The target is the UPF0250 protein AMJ58_02220, from unclassified Gammaproteobacteria.

Target sequence: MSGHDDLFEFPCEFPIKVMGHDTEAFRSLTLAIVERHAGPLPATRISQRSSSRGRFLSMTYTITAQSRDQLDDIYRELSASGVVLVAL

Starting nanobody, numbered sequentially: QVQLQESGGGLVQAGGSLRLSCAASGTLRRVLHMGWYRQAPGKEREFVAAILFLGFAYYADSVKGRFTISRDNAKNTVYLQMNSLKPEDTAVYYCAVTILNRGSSDEDEYWGQGTQVTVSS

Computed backbone of the complex, before any changes:
Amino acid sequence: MSGHDDLFEFPCEFPIKVMGHDTEAFRSLTLAIVERHAGPLPATRISQRSSSRGRFLSMTYTITAQSRDQLDDIYRELSASGVVLVAL
Amino acid sequence: QVQLQESGGGLVQAGGSLRLSCAASGTLRRVLHMGWYRQAPGKEREFVAAILFLGFAYYADSVKGRFTISRDNAKNTVYLQMNSLKPEDTAVYYCAVTILNRGSSDEDEYWGQGTQVTVSS
């Protein structure tokens, strides 16, 4: 949990999960943020799941993460986007 | 594997505070996040708060400004400081850890047994 070098070996397959209201803005902006840092993602690396009651949407973007700094940048932009309720 | 032990639950008057702890032990590599969920009788389990390995923290809207999640990496422990408690916060609180499997994007989830929090009016 604490050691950075032991936590993850880069490059690695990394599933970025974001949750928000099911809006086109949420879908388009979260994808744009991830692709700006990780490059275009094929549909096979994008999945979605509706939450209970259908008011929330969970998107999972699986990238080949190159570094901790790349992930930091992605999560920072997702947090600042205004459309992401939770990023995990 | 990973074992989780929650503590710090109990009975408290509305407006009071509690601090929950979740001590994690076992093989703790590639931890994506640790968090707290809660379940009141007759309701579905709901997200409360999570902290990522990167240090970002997220909160359910119902607890923002009142609850704070933090971690102590030396003790492999995550905390939930719960202030300004309301009767609506009454629930069993569960700690959860999500770990990324080596060589894949598959995740494993581990859950504690839960700790009861009861807020009296």
């Amino acid at each position: 949990m604490s050691g950075h070098d032991d936590l993850f070996e880069f490059p690695c397959e990394f599933p970025i999960k974001v949750m928000g209201h099911d809006t086109e803005a949420f879908r388009s902006l979260t994808l744009a943020i991830v692709e700006r840092h990780a490059g275009p993602l094929p549909a096979t690396r994008i999945s979605q799941r509706s939450s209970s009651r259908g008011r929330f949407l969970s998107m999972t973007y699986t990238i080949t993460a190159q570094s901790r700094d790349q992930l930091d940048d992605i999560y920072r932009e997702l947090s600042a986007s205004g459309v992401v309720l939770v990023a995990l | 594997q990973v074992q989780l032990q929650e503590s710090g639950g109990g009975l408290v008057q509305a407006g009071g505070s509690l601090r929950l702890s979740c001590a994690a032990s076992g093989t703790l590599r590639r931890v994506l996040h640790m968090g707290w969920y809660r379940q009141a009788p007759g309701k579905e389990r709901e997200f409360v708060a999570a902290i990522l390995f990167l240090g970002f923290a997220y909160y359910a809207d119902s607890v923002k400004g009142r609850f704070t999640i933090s971690r102590d990496n030396a003790k492999n422990t995550v905390y939930l400081q719960m202030n300004s408690l309301k009767p609506e916060d009454t629930a069993v609180y569960y700690c959860a850890v999500t770990i990324l499997n080596r060589g894949s994007s598959d995740e494993d989830e581990y859950w504690g047994q839960g700790t009861q929090v009861t807020v009296s009016s």

All structures and binding outcomes here are computed, and none has been checked by experiment.

## Arginine at 53

What does F53R do in the binder's CDR2? It is predicted to weaken binding sharply. Phe53 rests against the target's Phe8 and Phe14, whereas the mutant has no reliable docking position. A charged side chain probably suits this aromatic patch poorly. The starting design remains the incumbent.

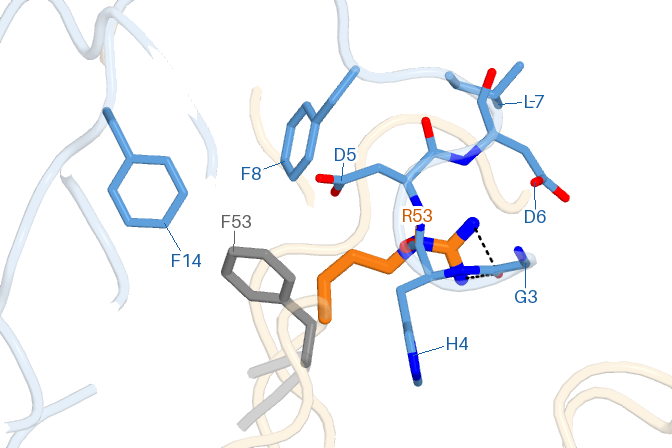
F53R near the target's Leu7, Phe8 and Phe14, with the old side chain gray, the new one orange and target residues blue. The close-ups each come from a single predicted structure, whose polar contacts are dashed; the description keeps to bonds found in a majority of the models.

## Valine at 30, isoleucine at 53

How does the binder fare with R30V in CDR1 plus F53I? It is predicted to bind far worse. Binder Arg30 had touched the target's Phe8 and shared a backbone hydrogen bond with its Leu7, while Phe53 met the aromatic patch. No dependable complex emerges now, and neither edit can be blamed individually.

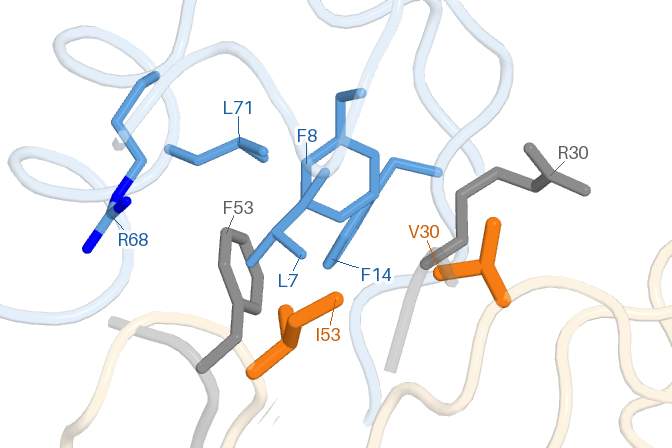
F53I and R30V with the target's Leu7, Phe8 and Phe14.

## Alanine at 105

What follows from S105A in CDR3? This edit is predicted to boost binding. Ser105 lay against the target's Pro15, and alanine keeps that contact while adding Glu13, although binder Leu54 leaves target Asp72. A methyl group may sit on this strand more comfortably than a hydroxyl does. The mutant becomes the incumbent.

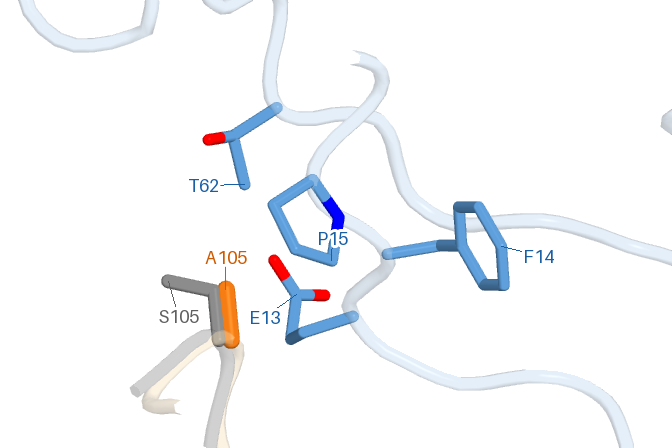
S105A beside the target's Glu13, Phe14 and Pro15.

## Methionine at 50, phenylalanine at 54

What happens when CDR2 takes both A50M and L54F? The pair is expected to hurt. Met50 presses on the target's Leu88, which alanine only grazed. Phe54 keeps target Tyr75 but gives up Arg68 and Leu71, which binder Phe53 picks up.

Binder Tyr58 gains a hydrogen bond to the target's Ala87 backbone, but binder His33, Phe47 and Phe56 lose Leu88, Val86 and Tyr75, respectively. Added bulk may shift the fit, though either edit could be responsible.

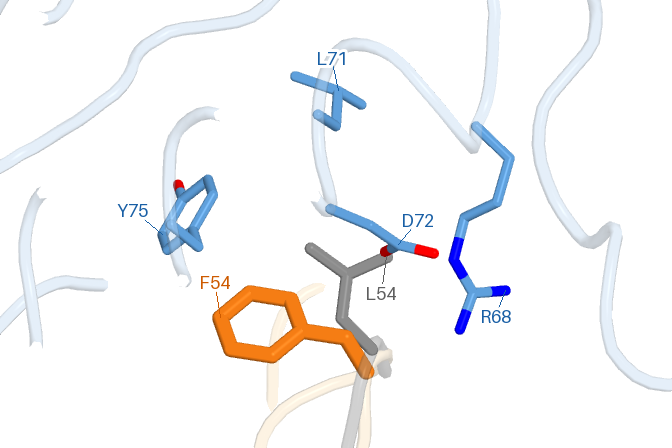
L54F with the target's Arg68, Leu71, Asp72 and Tyr75.

## Lysine at 28

Does L28K in CDR1 change anything? It is predicted to diminish binding greatly. Leu28 only brushes the target's His4 and Leu7, yet the mutant cannot be placed with confidence. Such faint contacts do not explain the loss; the leucine may support its own loop.

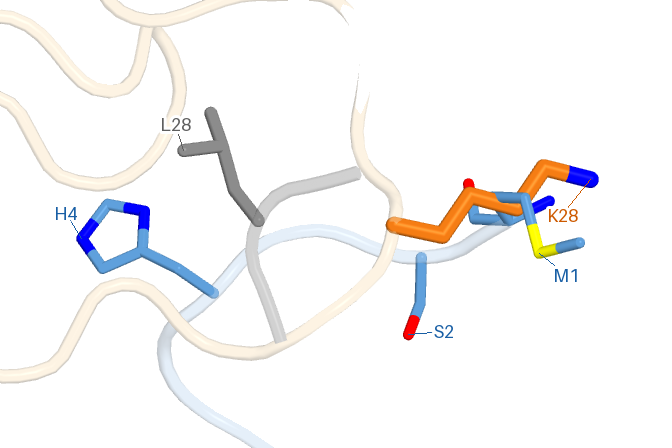
L28K, overlaid on the earlier design's pose, near the target's Met1, Ser2 and His4.

## Methionine at 53

How does F53M compare with the incumbent? This mutant is predicted to bind much worse. Binder Met53 abandons the target's Phe8 and Phe14 and only skims Arg68. Taken with the arginine and isoleucine mutants, this suggests that the patch needs a flat aromatic ring, and that hydrophobicity alone is insufficient.

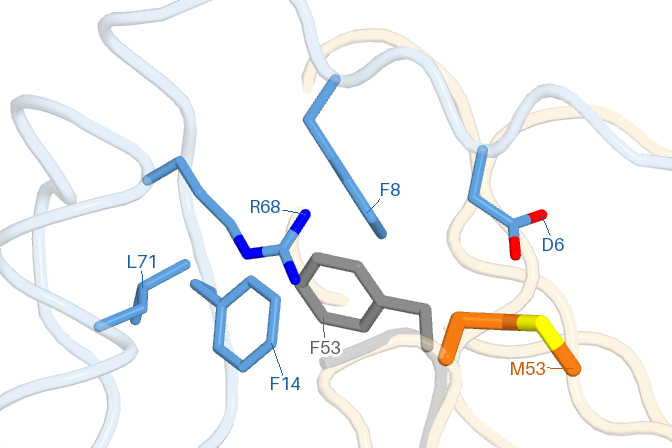
F53M among the target's Phe8, Phe14, Arg68 and Leu71.

## Tyrosine at 104

What is the effect of S104Y in CDR3? It is predicted to weaken binding. Serine hardly reached the target's Glu13, while tyrosine lies against both Glu13 and Thr62. The added contact does not account for the decline, but a large ring may be awkward beside these polar residues.

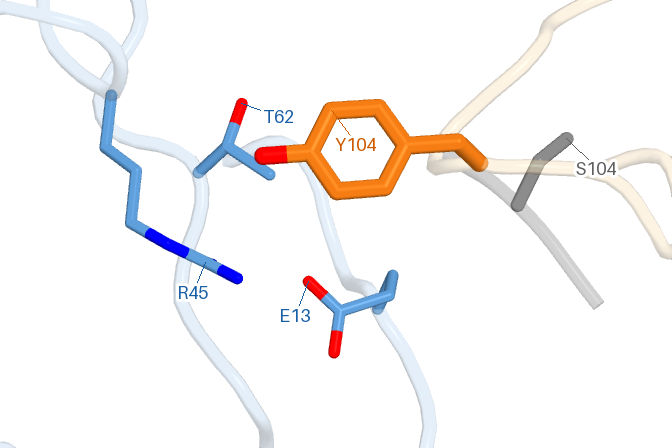
S104Y near the target's Glu13, Arg45 and Thr62.

## Tryptophan at 107

How does CDR3 respond to E107W? The edit is expected to hurt badly. Glu107 touched the target's Pro15 and formed a salt bridge with its Lys17, and tryptophan retains only the proline contact. The lost bridge is the visible change, but the indole's bulk could be the real cost.

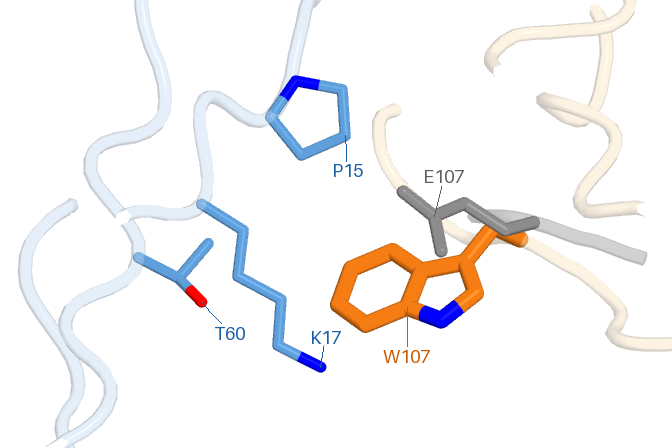
E107W with the target's Pro15, Lys17 and Thr60.

## Serine at 52

What comes of L52S in CDR2? The mutant is predicted to bind worse. Leu52 spans the target's Tyr75 and Leu88, whereas serine scarcely reaches Leu88 and probably leaves a hydrophobic gap. Binder Phe47 also loses target Val86. New contacts from binder Leu54 to Asp72, and from Tyr58 to Leu88 and the Ala87 backbone, evidently do not compensate.

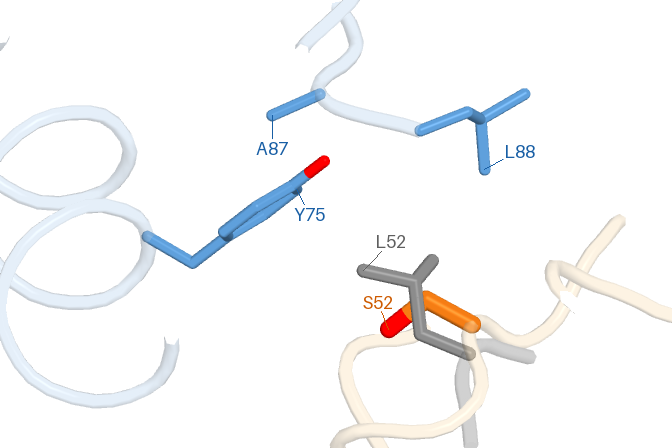
L52S facing the target's Tyr75, Ala87 and Leu88.

## Valine at 56

Where does F56V leave the binder? It is predicted to diminish binding severely. Phe56 in CDR2 covers Tyr75 and Arg76 on the target's helix, but valine holds no lasting contact, apparently being too short. Binder Leu54 regains target Asp72, to little avail.

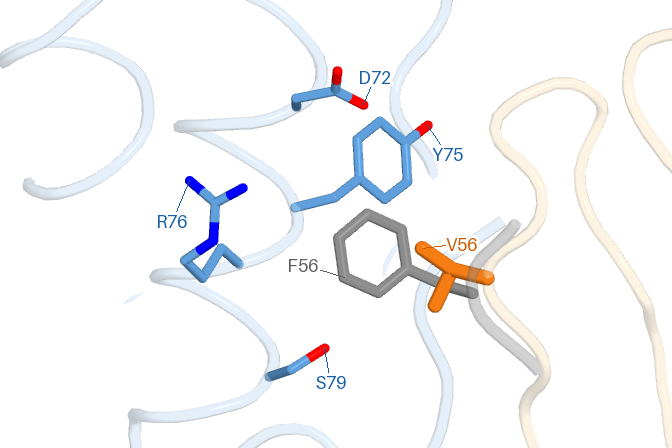
F56V beside the target's Asp72, Tyr75, Arg76 and Ser79.

## Phenylalanine at 32

What does L32F bring to CDR1? Binding is predicted to weaken drastically. Leu32 nestles against the target's Phe8 and Phe14, and with phenylalanine the model finds no trustworthy arrangement. Binder Phe53 already occupies this patch, so another ring may not fit.

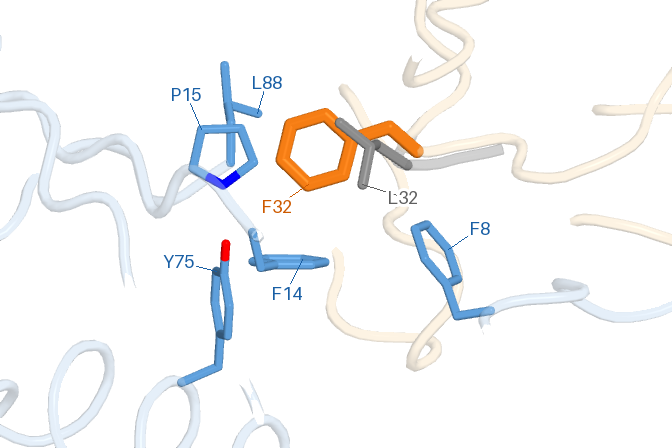
L32F with the target's Phe8, Phe14 and Pro15.

## Phenylalanine at 58, threonine at 107

How do Y58F in CDR2 and E107T in CDR3 perform together? They are predicted to strengthen binding. Phe58 trades tyrosine's hydrogen bond to target Ser79 for a packing contact and stays on Val86 and Ala87, a nonpolar surface suited to a plain ring. Thr107 loses the salt bridge to target Lys17 and only grazes Pro15.

Neither edit can claim the gain alone. The bridge appears dispensable here, however, which points to bulk as the trouble with tryptophan. Both edits join S105A in the new incumbent.

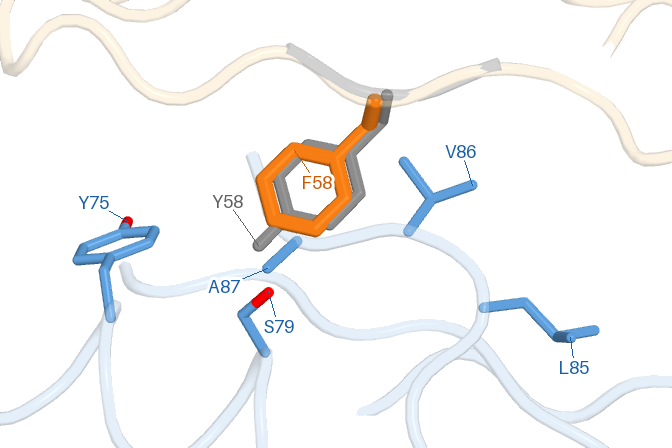
Y58F against the target's Ser79, Val86 and Ala87.

## Threonine at 104

What does S104T do in CDR3? It is predicted to leave binding about the same. Like serine, threonine just skims the target's Glu13, so small polar residues seem interchangeable here. The incumbent's hydrogen bond from framework Asn73 to the target's Met1 backbone disappears at no evident cost. The edit is not kept.

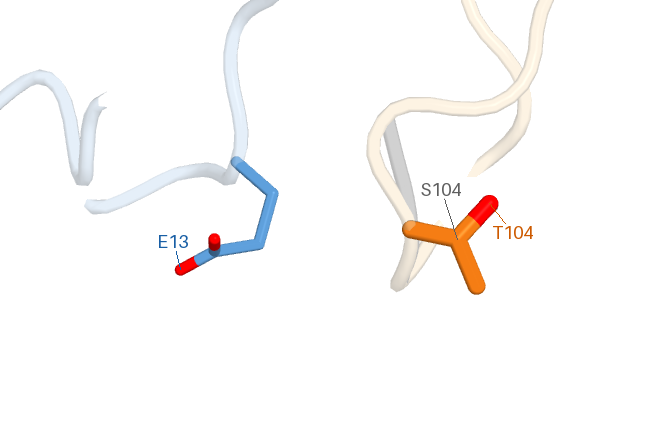
S104T near the target's Glu13.

## Methionine at 99, threonine at 104

What if I99M accompanies S104T in CDR3? Little difference in binding is expected. Neither isoleucine nor methionine at 99 steadily engages the target, and Thr104 remains marginal. Binder Glu44 gains a salt bridge with target Arg53 while binder Asn73 loses its bond to Met1. The incumbent stays.

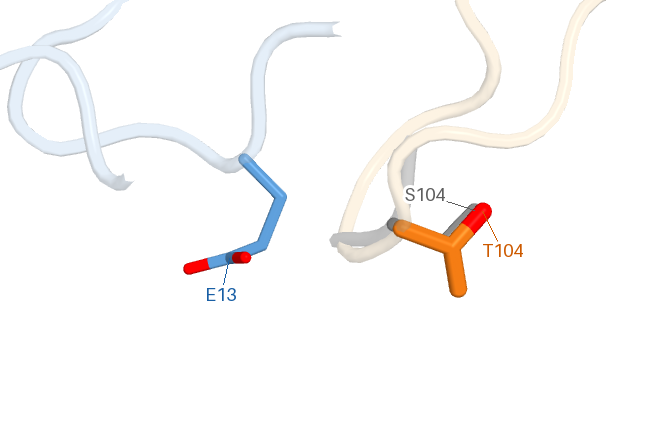
S104T alongside the target's Glu13.

## Isoleucine at 52, threonine at 104

And L52I with S104T? This mutant is predicted to bind about as well as the incumbent, which stays. Binder Ile52 preserves leucine's contacts with the target's Tyr75 and Leu88, suggesting that hydrophobic volume matters more than branching here. Thr104 still only brushes target Glu13, binder Leu54 picks up Asp72, and the bond from binder Asn73 is again absent.

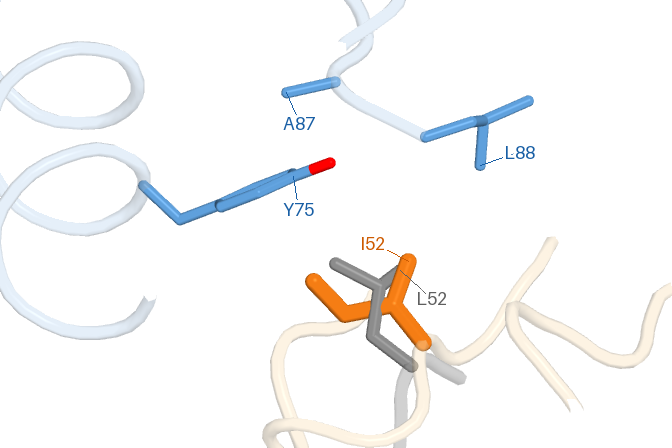
L52I with the target's Tyr75, Ala87 and Leu88.

## Isoleucine at 32

How does L32I play out in CDR1? Predicted binding is essentially unchanged. Ile32 keeps the target's Phe14 and exchanges Phe8 for Pro15. Binder Phe56 gains target Asp72, while binder Asn73 loses its bond to Met1. Unlike phenylalanine, a leucine-sized side chain seems to fit. The edit is not carried forward.

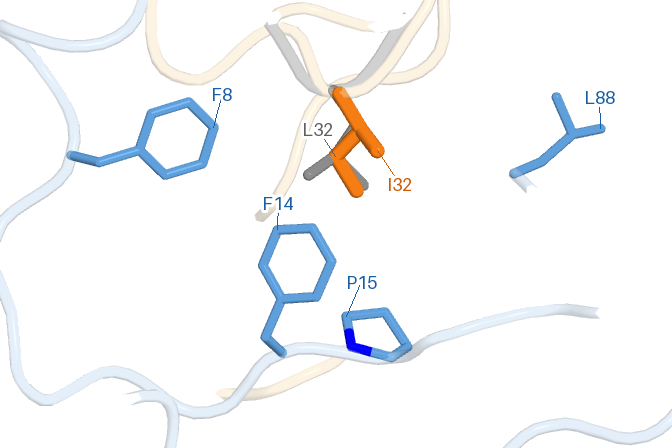
L32I among the target's Phe8, Phe14, Pro15 and Leu88.

## The resulting design

The best design carries Y58F, S105A and E107T. It has a confidently modelled interface and is predicted to bind far better than the starting nanobody.

Its sequence: QVQLQESGGGLVQAGGSLRLSCAASGTLRRVLHMGWYRQAPGKEREFVAAILFLGFAFYADSVKGRFTISRDNAKNTVYLQMNSLKPEDTAVYYCAVTILNRGSADTDEYWGQGTQVTVSS

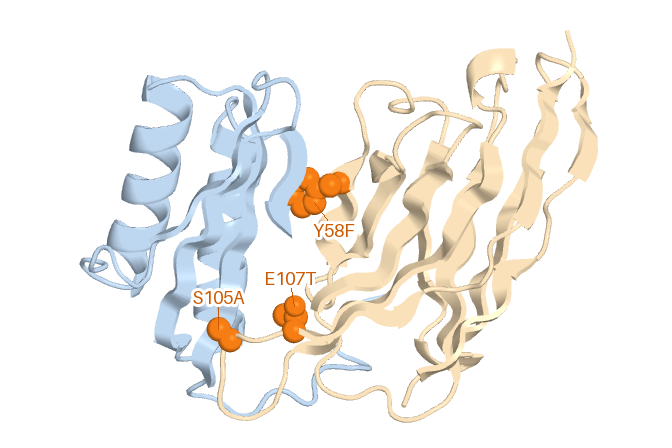
The whole final complex, with the target pale blue, the binder pale orange and side chains that differ from the start as orange spheres.

## What this target wants

The predictions favor a largely hydrophobic interface with closely matched side-chain sizes. The target's Phe8 and Phe14 call for phenylalanine at binder position 53 and leucine or isoleucine at 32. Its helix around Tyr75 is best served by binder Phe56, with Leu54 alongside. Binder position 52 needs leucine or isoleucine to span the target's Tyr75 and Leu88, and an aromatic ring at 58 covers its Val86 and Ala87.

In CDR3, the predictions favor small residues near the target's Glu13 and Pro15: alanine at 105, serine or threonine at 104, and threonine at 107, tested only together with Phe58. Binder Leu100 on target Phe8 and Pro15, and the salt bridge from binder Arg102 to target Glu9, persist but were never varied.

The modelled outcomes argue against large rings at binder positions 32, 104 and 107, shrinking 52 or 56, replacing Phe53, putting lysine at 28, and enlarging 50 and 54 together.